Binding the HicB-like antitoxin domain, from a bacterial toxin-antitoxin system, is a problem of mixed chemistry. Its surface sets acidic and basic side chains among aromatic rings and small nonpolar patches, so a binder has to cover greasy surface without stranding charges.

The target sequence is: MTKSYTYRTIIEPDGKFFHGYVPALSGCHTFGKTIAETKRHLKDAIEVYIESLIQEKKIIPSDASFESFETVSFPYPHKVYA

The starting binder, an antibody Fv, is: VH: QVQLQQPGTDLVKPGASVKLSCKASGYALTRYFIHWVKQRPGQGLEWIGNISMYYGSANQNEKFKNKATLTVDKSSSTAYMHLSSLTSEDSAVYYCAISMFMIEYWGQGTTLTVSS VL: DIVMTQSQKFMSTSVGDRVSVTCKASQNVQNFLAWYQQKPGQSPKALIYSANTRVSGVPDRFTGSGSGTDFTLTISDVQSEDLTEYFCEQLFHMPITFGGGTKLEIK

Here is the predicted structure of the unmutated complex.
């Protein structure tokens, strides 16, 4: 039987590169030249991280975080009154 | 058990190029990065860049963009760093190091001397 | 580039003492901070990653603490082999950068 683990990942621009990390897995991160490459590297990093925890017989963290996005709008361009 | 083998020394002339090697053995995983780090006498460590052993893609420090080129030979688990247009400023110890999610194991370094 | 500052280049201590090495990042690096030990003529050895997690096989007397911009490596019950140099490293922002090092010396 296969046990699946699901984690939220974050990918941020970092100059000409992207930095990817996994908030629920402390220290689990990678870099890539594109978002797609960084996602591939993150999947590999998560797998290695979990394999390490299993080998050390440590608890595998779950990701219980909630995340949402909000959009707000402003009129633009905007008159400036002096 | 994990070993990163680097040649101990290399002596080259100014203006030349050199290709430094770093062979990984005893590491169980096939998907990892090799980092290259420069250390000059009396100075700190400088990150040159890393390269994915599996994908061959590199992330390089902009300071070394025109100095260093990183490559890998996946079949022999060997990473290479090509340094061009050598000057005395390039004389240093160059470490390779293996990383999964942090730099974990370091080679013993190659001491590069650039002199006429 | 993120500047990693170790304000004390040298620190004097004695065997059996408790000593703390500090490292300050110029920007928030979260917990993507590692500590290394380097003995003369040797390559760096990883001690701590993720700010506070010991690398397997590192003695319990080494502890890491802090997050964000301010980090500390604490060595309790200092041993003679601990009298060497320590570097911090941030792994959150490209390029990866290192602290200038702190050398522990016999008092």
């Amino acid at each position: 039987m296969t046990k699946s683990y699901t984690y939220r990942t974050i990918i941020e621009p970092d100059g000409k590169f992207f930095h990817g990390y996994v908030p629920a897995l402390s220290g689990c991160h990678t870099f890539g030249k594109t978002i797609a490459e960084t996602k591939r590297h993150l999947k590999d990093a998560i797998e290695v991280y979990i394999e390490s925890l299993i080998q050390e017989k440590k608890i595998i963290p779950s990701d219980a975080s909630f995340e949402s996005f909000e959009t707000v709008s402003f009129p633009y361009p905007h008159k400036v009154y002096a | 058990q994990v070993q990163l083998q680097q040649p101990g020394t290399d002596l080259v002339k100014p203006g030349a190029s050199v290709k430094l090697s770093c062979k990984a053995s005893g590491y169980a995983l096939t998907r990892y990065f090799i980092h290259w780090v420069k250390q000059r006498p009396g100075q700190g460590l400088e990150w040159i860049g890393n390269i994915s052993m599996y994908y061959g893609s590199a992330n390089q420090n902009e300071k070394f963009k025109n100095k260093a080129t990183l490559t890998v030979d996946k079949s022999s688990s060997t990473a290479y760093m090509h340094l061009s247009s050598l000057t005395s400023e390039d004389s240093a110890v160059y470490y390779c190091a293996i990383s999964m999610f942090m730099i974990e194991y370091w080679g013993q370094g190659t001491t590069l001397t650039v002199s006429s | 580039d993120i500047v990693m500052t170790q304000s004390q280049k040298f620190m004097s201590t004695s065997v059996g003492d408790r000593v703390s090495v500090t490292c300050k990042a110029s920007q928030n690096v979260q917990n993507f901070l590692a500590w290394y030990q380097q003995k003369p003529g040797q390559s760096p050895k990883a001690l701590i990653y993720s700010a506070n997690t010991r690398v397997s096989g590192v003695p319990d007397r080494f502890t890491g603490s802090g997050s964000g911009t301010d980090f500390t490596l604490t060595i309790s019950d200092v041993q003679s082999e601990d009298l060497t140099e320590y570097f911090c490293e941030q792994l959150f922002h490209m390029p990866i950068t290192f602290g200038g090092g702190t050398k522990l010396e016999i008092k």

Numbering runs sequentially along each chain. All structures and changes in binding here are computed, not measured. The starting design has no reliably modelled position on the target.

## Round 1: Trimming aromatics

With heavy-chain Y to F at position 55 and F to L at 101, plus light-chain F to S at 92, the binder is predicted to underperform the start. Neither version docks convincingly, so contacts cannot explain the difference. The starting design stays.

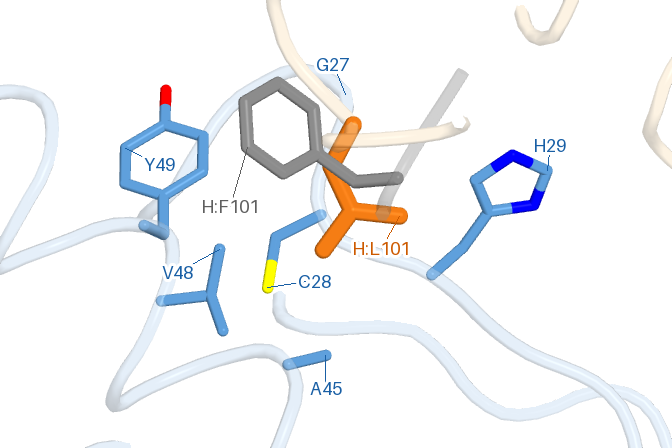
Heavy-chain F to L at 101 near target H29, V48 and Y49, with the old side chain gray, the new one orange and target residues blue. Throughout, dashed lines are the polar contacts of just the one model drawn; the text goes by what most predictions agree on, which may be fewer bonds.

## Round 2: An acid and two branched side chains

Together, heavy-chain A to D at position 58, heavy-chain F to I at 101 and light-chain L to T at 91 are a large predicted improvement. A well-defined complex appears. Heavy-chain D58 forms a salt bridge and a backbone hydrogen bond with target K33, while I101 rests against target Y49 and S52. Light-chain T91 hydrogen-bonds to target H29. Each pairing makes chemical sense, though none can be credited alone. All three carry forward in the best design so far.

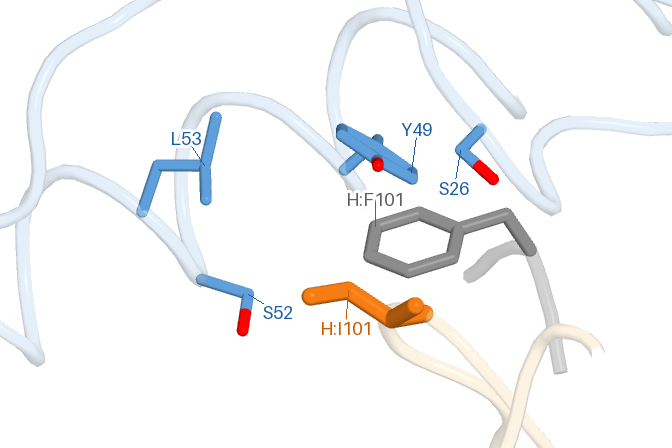
Heavy-chain F to I at 101 near target Y49 and S52, with the old binder laid onto the new pose.

## Round 3: Glycine in CDR-H3

With heavy-chain I to G at position 101 and light-chain Q to R at 30 and M to L at 94, the model expects an inferior binder. Light-chain R30 gains a salt bridge to target E12, and L94 keeps methionine's contacts. But heavy-chain G101 only grazes the target's Y49 patch, and that lost packing may outweigh the new charge pair. The round 2 design stays.

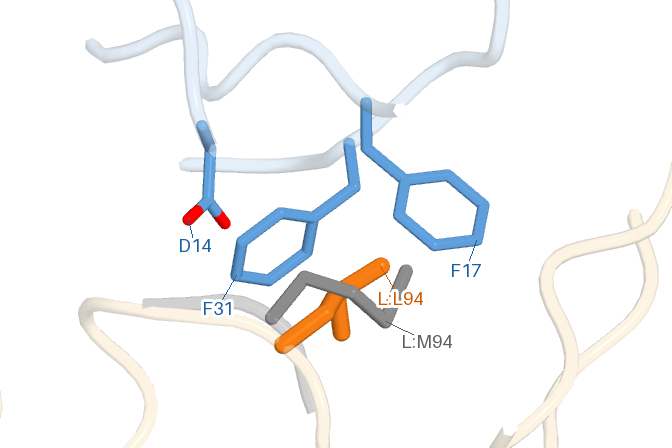
Light-chain M to L at 94 beside target D14, F17 and F31.

## Round 4: Polar residues in CDR-H1

With heavy-chain L to R at position 29 and F to H at 33, the binder appears in the model to trail the best design so far. The new arginine pairs with target E51. However, the phenylalanine lay against target H41, D44 and A45, and the smaller, more polar histidine makes only glancing contact, a plausible cost. Both substitutions are dropped.

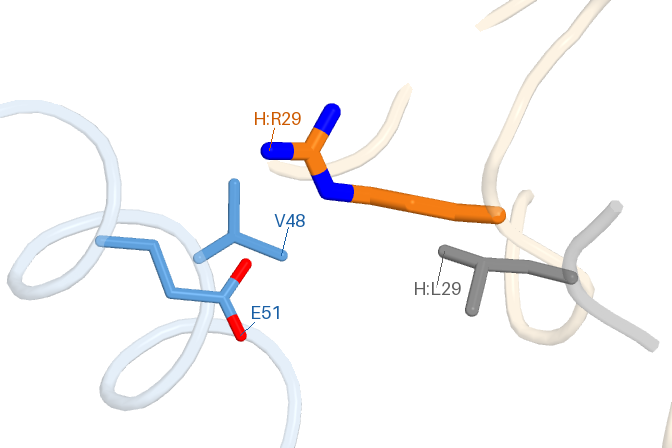
Heavy-chain L to R at 29 near target V48 and E51, with the old binder laid onto the new pose.

## Round 5: Three tyrosines

Heavy-chain Y to S at position 27 and Y to F at 55, with light-chain Y to E at 49, are a large predicted setback. The binder no longer settles into a reliable pose. Only heavy-chain Y55 had firm contacts, with target R40 and D44. Its hydroxyl may suit those charged neighbours, but the contacts do not identify a culprit. None is kept.

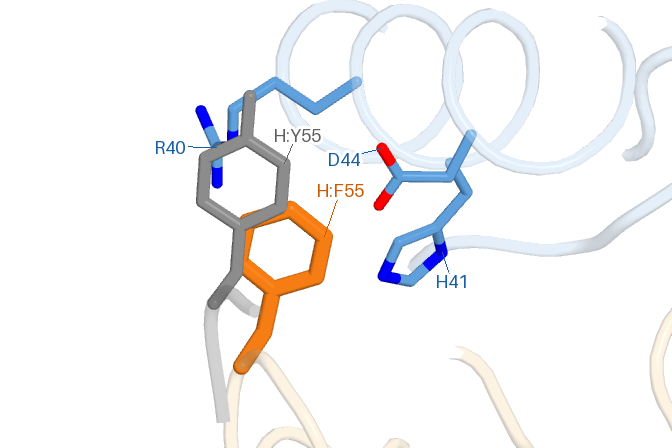
Heavy-chain Y to F at 55 beside target R40, H41 and D44.

## Round 6: Moving an arginine

With heavy-chain Y to R at position 27 and R to N at 31, plus light-chain T to N at 91, the expected result is a poorer binder. Heavy-chain R31 formed salt bridges with target D44 and E47, whereas the short, neutral asparagine reaches only D44. Heavy-chain R27 adds a hydrogen bond to target Q55, and light-chain N91 still holds target H29, so the lost charge pairing is the likeliest cause. The round 2 design stays.

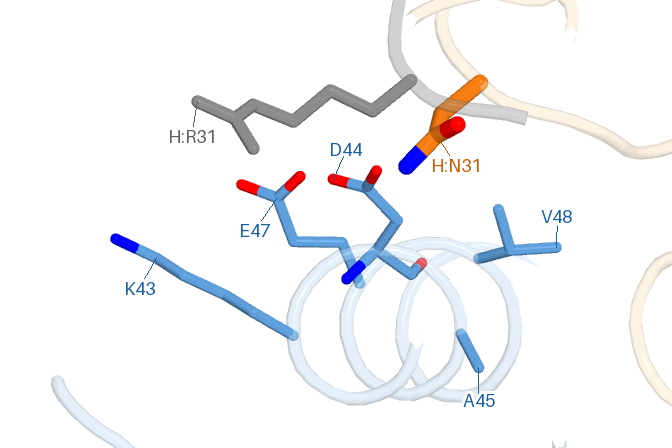
Heavy-chain R to N at 31 near target D44 and E47.

## Round 7: Threonine and valine

With heavy-chain I to T at position 101 and light-chain S to V at 56, the binder is predicted to fall far behind the best design so far. Threonine still meets target Y49 but loses S52, and it brings a hydroxyl to a spot that held hydrocarbon. Light-chain V56 cannot make serine's hydrogen bond to target E56. Either mismatch could contribute, and both substitutions are discarded.

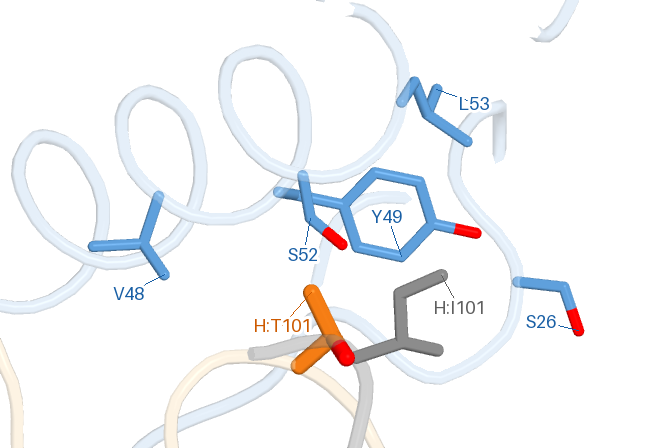
Heavy-chain I to T at 101 near target Y49 and S52.

## Round 8: Exchanging polar side chains

Heavy-chain R to Q at position 31 and N to T at 59, with light-chain S to R at 56, are a setback for predicted binding. Heavy-chain Q31 touches target D44 but cannot form salt bridges. Heavy-chain T59 gives up asparagine's hydrogen bonds to the backbone of target F31 and G32, and light-chain R56 finds no lasting partner. Each removes a polar link, so the blame may be shared. None carries forward.

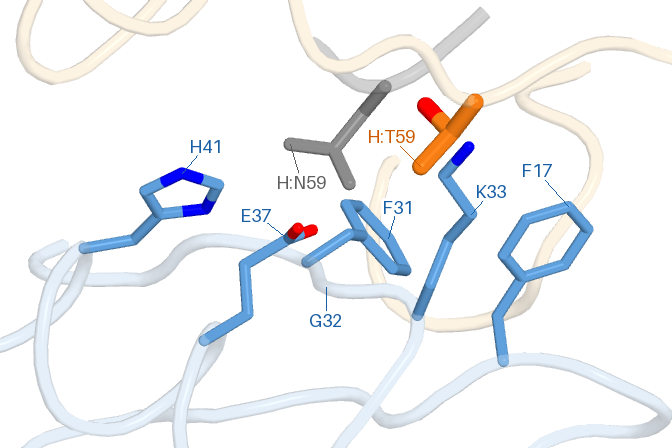
Heavy-chain N to T at 59 near target F17, F31 and G32.

## Round 9: Changes in three loops

With heavy-chain R to G at position 31 and light-chain F to Y at 32 and I to M at 96, the model expects a far inferior binder. No dependable pose remains. Glycine removes the arginine's salt bridges, while the light-chain changes alter side chains that sat against target Y21, G27, H29 and F31. Disturbing both regions at once may be too much. The round 2 design stays.

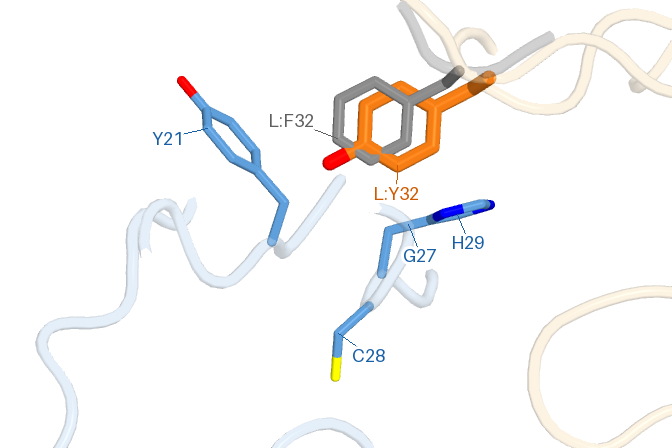
Light-chain F to Y at 32 beside target Y21, G27 and H29.

## Round 10: Tryptophan in CDR-H2

With heavy-chain L to S at position 29, N to W at 59 and Y to T at 105, the binder is predicted to underperform the best design so far. Tryptophan spreads across target F17, G32, K33 and H41 but forfeits asparagine's bonds to the target backbone. Serine loses leucine's contact with target E51, and position 105 stays unengaged. Broader coverage apparently does not repay the losses, and the set is dropped.

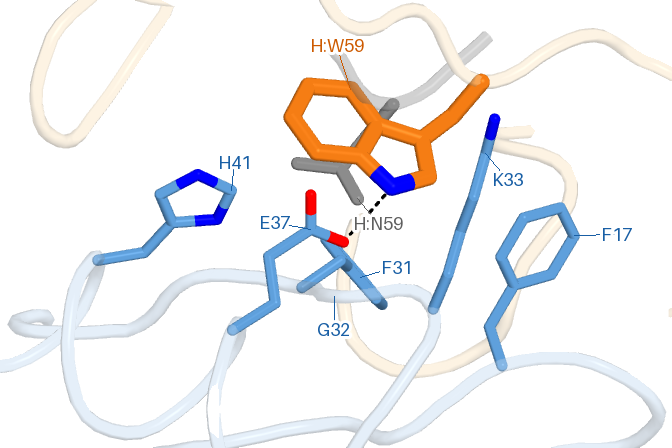
Heavy-chain N to W at 59 among target F17, G32, K33 and H41.

## Round 11: Three hydroxyls

Heavy-chain Y to N at position 55 and S to G at 57, with light-chain T to V at 91, are a major predicted setback. The docking becomes uncertain. Heavy-chain S57 and light-chain T91 had hydrogen-bonded to target H41 and H29 respectively, which glycine and valine side chains cannot do. The tyrosine ring against target R40 also goes. Any of these could matter, and none of the substitutions is kept.

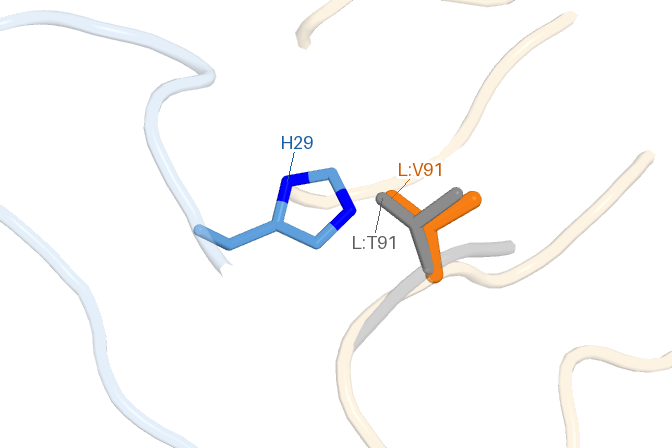
Light-chain T to V at 91 beside target H29.

## Round 12: Polar residues facing the helix

With heavy-chain Y to R at position 54, M to N at 100 and I to H at 103, the model expects a superior binder. Arginine turns a marginal contact with target D44 into a salt bridge. Asparagine keeps methionine's contact with target V48 and adds a hydrogen bond to S52. Histidine bonds to target E56, where isoleucine had no steady partner. Hydrogen-bond donors seem to suit this acidic helix, and all three enter the best design so far.

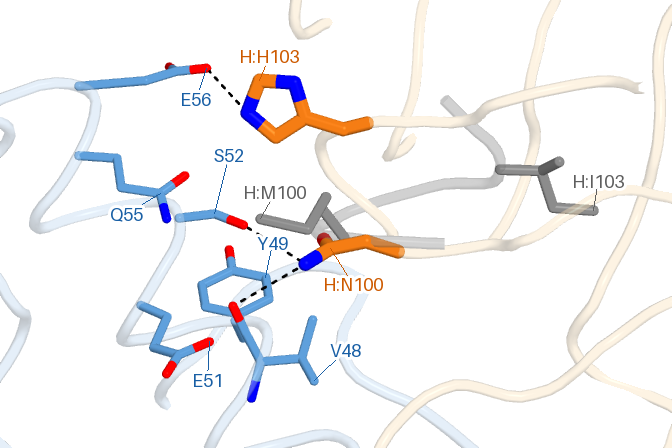
Heavy-chain M to N at 100 and I to H at 103 near target V48, S52 and E56.

## Round 13: Revisiting the helix contacts

With heavy-chain F to Y at position 33, R to N at 54 and N to V at 100, the binder appears in the model to lag the best design so far. Tyrosine adds a hydrogen bond to the backbone of target H41. But the salt bridge to target D44 becomes a neutral hydrogen bond, and valine cannot bond to target S52. Those losses probably outweigh the gain. The round 12 design stays.

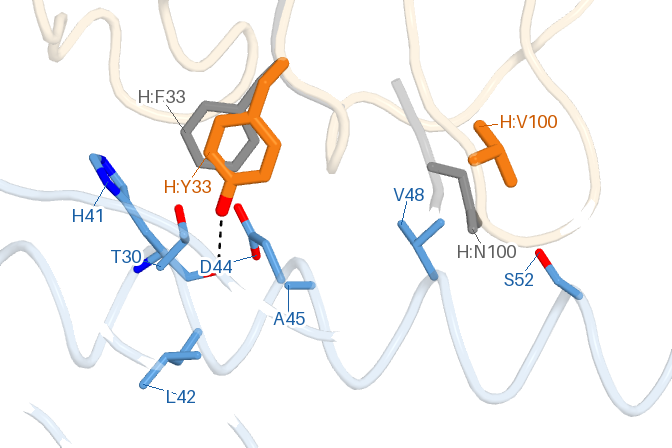
Heavy-chain F to Y at 33 and N to V at 100 near target H41, V48 and S52.

## Round 14: Aspartate and glycine

Heavy-chain S to D at position 57 and light-chain F to G at 92 are a roughly neutral change for predicted binding. Aspartate keeps the hydrogen bond to target H41 and gains a salt bridge to R40, though it sits near the target's like-charged E37. Glycine gives up the ring's contacts with target H19 and Y21, and heavy-chain N59 loses its bonds to the target backbone. Gains and losses may cancel. Neither substitution is adopted.

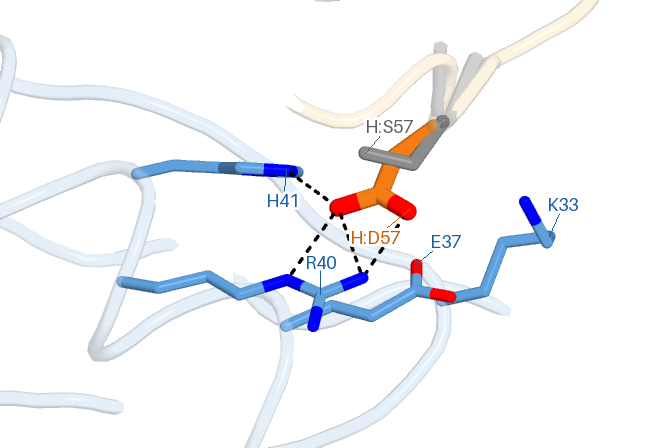
Heavy-chain S to D at 57 among target E37, R40 and H41.

## Round 15: Two rings and a methionine

With heavy-chain H to G at position 103 and light-chain F to G at 92 and M to L at 94, the expected result is an inferior binder. Light-chain L94 again preserves methionine's contacts. Light-chain G92 again only brushes target H19, this time with no new salt bridge to offset it, and heavy-chain G103 loses the bond to target E56. The missing rings are the likely cost. The round 12 design stays.

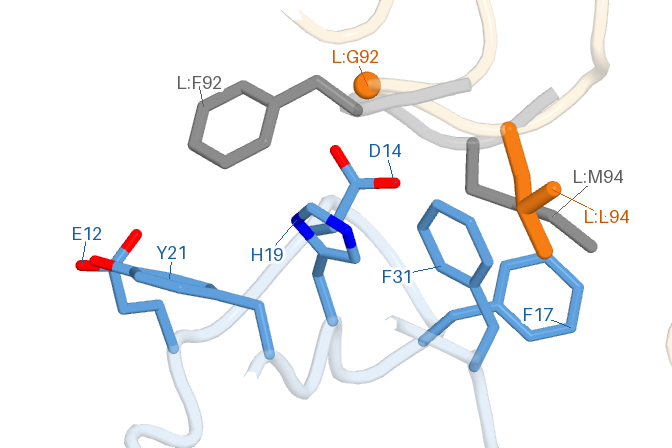
Light-chain M to L at 94 and F to G at 92 near target F17, H19, Y21 and F31.

## Round 16: Reworking CDR-H2

With heavy-chain Y to K at position 55, S to Y at 57 and N to I at 59, the binder is predicted to fall well short of the best design so far. Lysine and tyrosine both meet target D44, while heavy-chain R31 loses its packing against target D44 and E47, perhaps through crowding. Isoleucine's side chain cannot bond to the target backbone as asparagine did. The set is discarded.

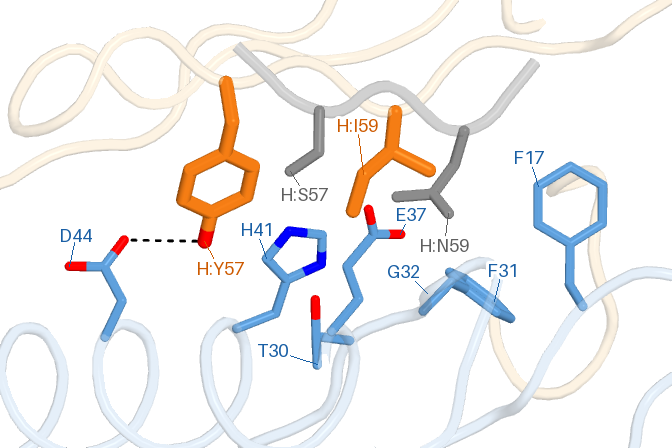
Heavy-chain N to I at 59 and S to Y at 57 near target F31, H41 and D44.

## Round 17: Isoleucine and aspartate

Heavy-chain S to I at position 57 and N to D at 59 are a large setback for predicted binding. The model can no longer place the binder reliably. Isoleucine puts hydrocarbon beside target E37 and H41, where serine offered a hydrogen bond. Aspartate has asparagine's shape but lacks its donor group, which may matter against the target backbone. Neither is kept.

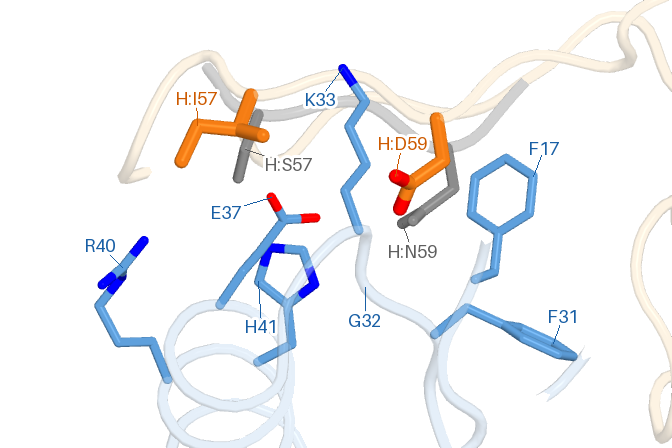
Heavy-chain N to D at 59 and S to I at 57 near target F31, G32, E37 and H41.

## Round 18: Glutamate and valine

With heavy-chain S to E at position 57 and I to V at 101, the model expects a superior binder. Like aspartate earlier, glutamate pairs with target R40 and bonds to H41, despite the nearby E37. Valine preserves isoleucine's contacts with target G27 and Y49. The added salt bridge is a plausible source of the gain, but neither substitution is tested alone. Both carry forward.

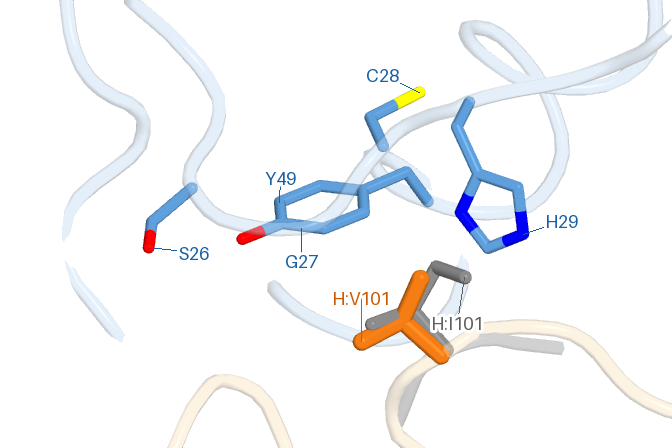
Heavy-chain I to V at 101 near target G27 and Y49.

## What this target wants

The round 18 design is the best overall, predicted to bind far better than the start and with a confidently modelled interface. Its sequence is: VH: QVQLQQPGTDLVKPGASVKLSCKASGYALTRYFIHWVKQRPGQGLEWIGNISMRYGEDNQNEKFKNKATLTVDKSSSTAYMHLSSLTSEDSAVYYCAISNVMHEYWGQGTTLTVSS VL: DIVMTQSQKFMSTSVGDRVSVTCKASQNVQNFLAWYQQKPGQSPKALIYSANTRVSGVPDRFTGSGSGTDFTLTISDVQSEDLTEYFCEQTFHMPITFGGGTKLEIK

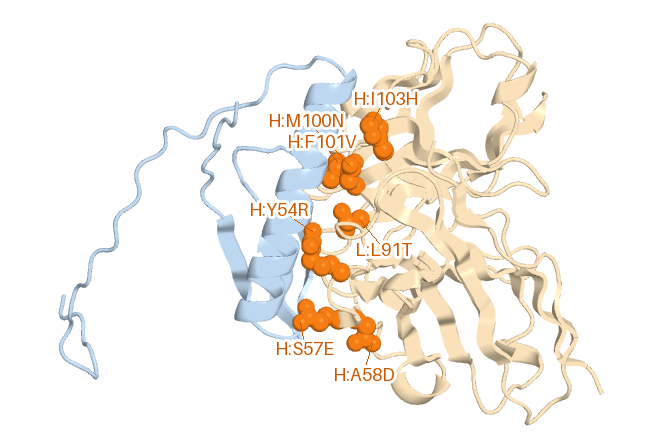
The whole complex, with the target pale blue, the binder pale orange and side chains that differ from the start as orange spheres.

Because substitutions come in groups, preferences at single positions are inferences. The predictions favor matching charge locally: arginines at heavy-chain 31 and 54 for target D44, E47 and E51, and acids at heavy-chain 57 and 58 for target R40 and K33.

They also favor well-placed hydrogen bonds: heavy-chain N59 to the backbone at target G32, heavy-chain N100 and H103 to target S52 and E56, and light-chain T91 to target H29.

Nonpolar contact fills the rest. Heavy-chain 101 does best with valine or isoleucine against target Y49, and heavy-chain F33 and Y55 lie against target H41 and R40. Light-chain F32, F92, M94 and I96 cover the target's aromatic strands.

The predictions argue against removing the charge at heavy-chain 31, replacing N59, putting glycine or threonine at 101, or placing a bulky neutral side chain at 57. On this surface, a new contact often fails to pay when an established one is lost alongside it.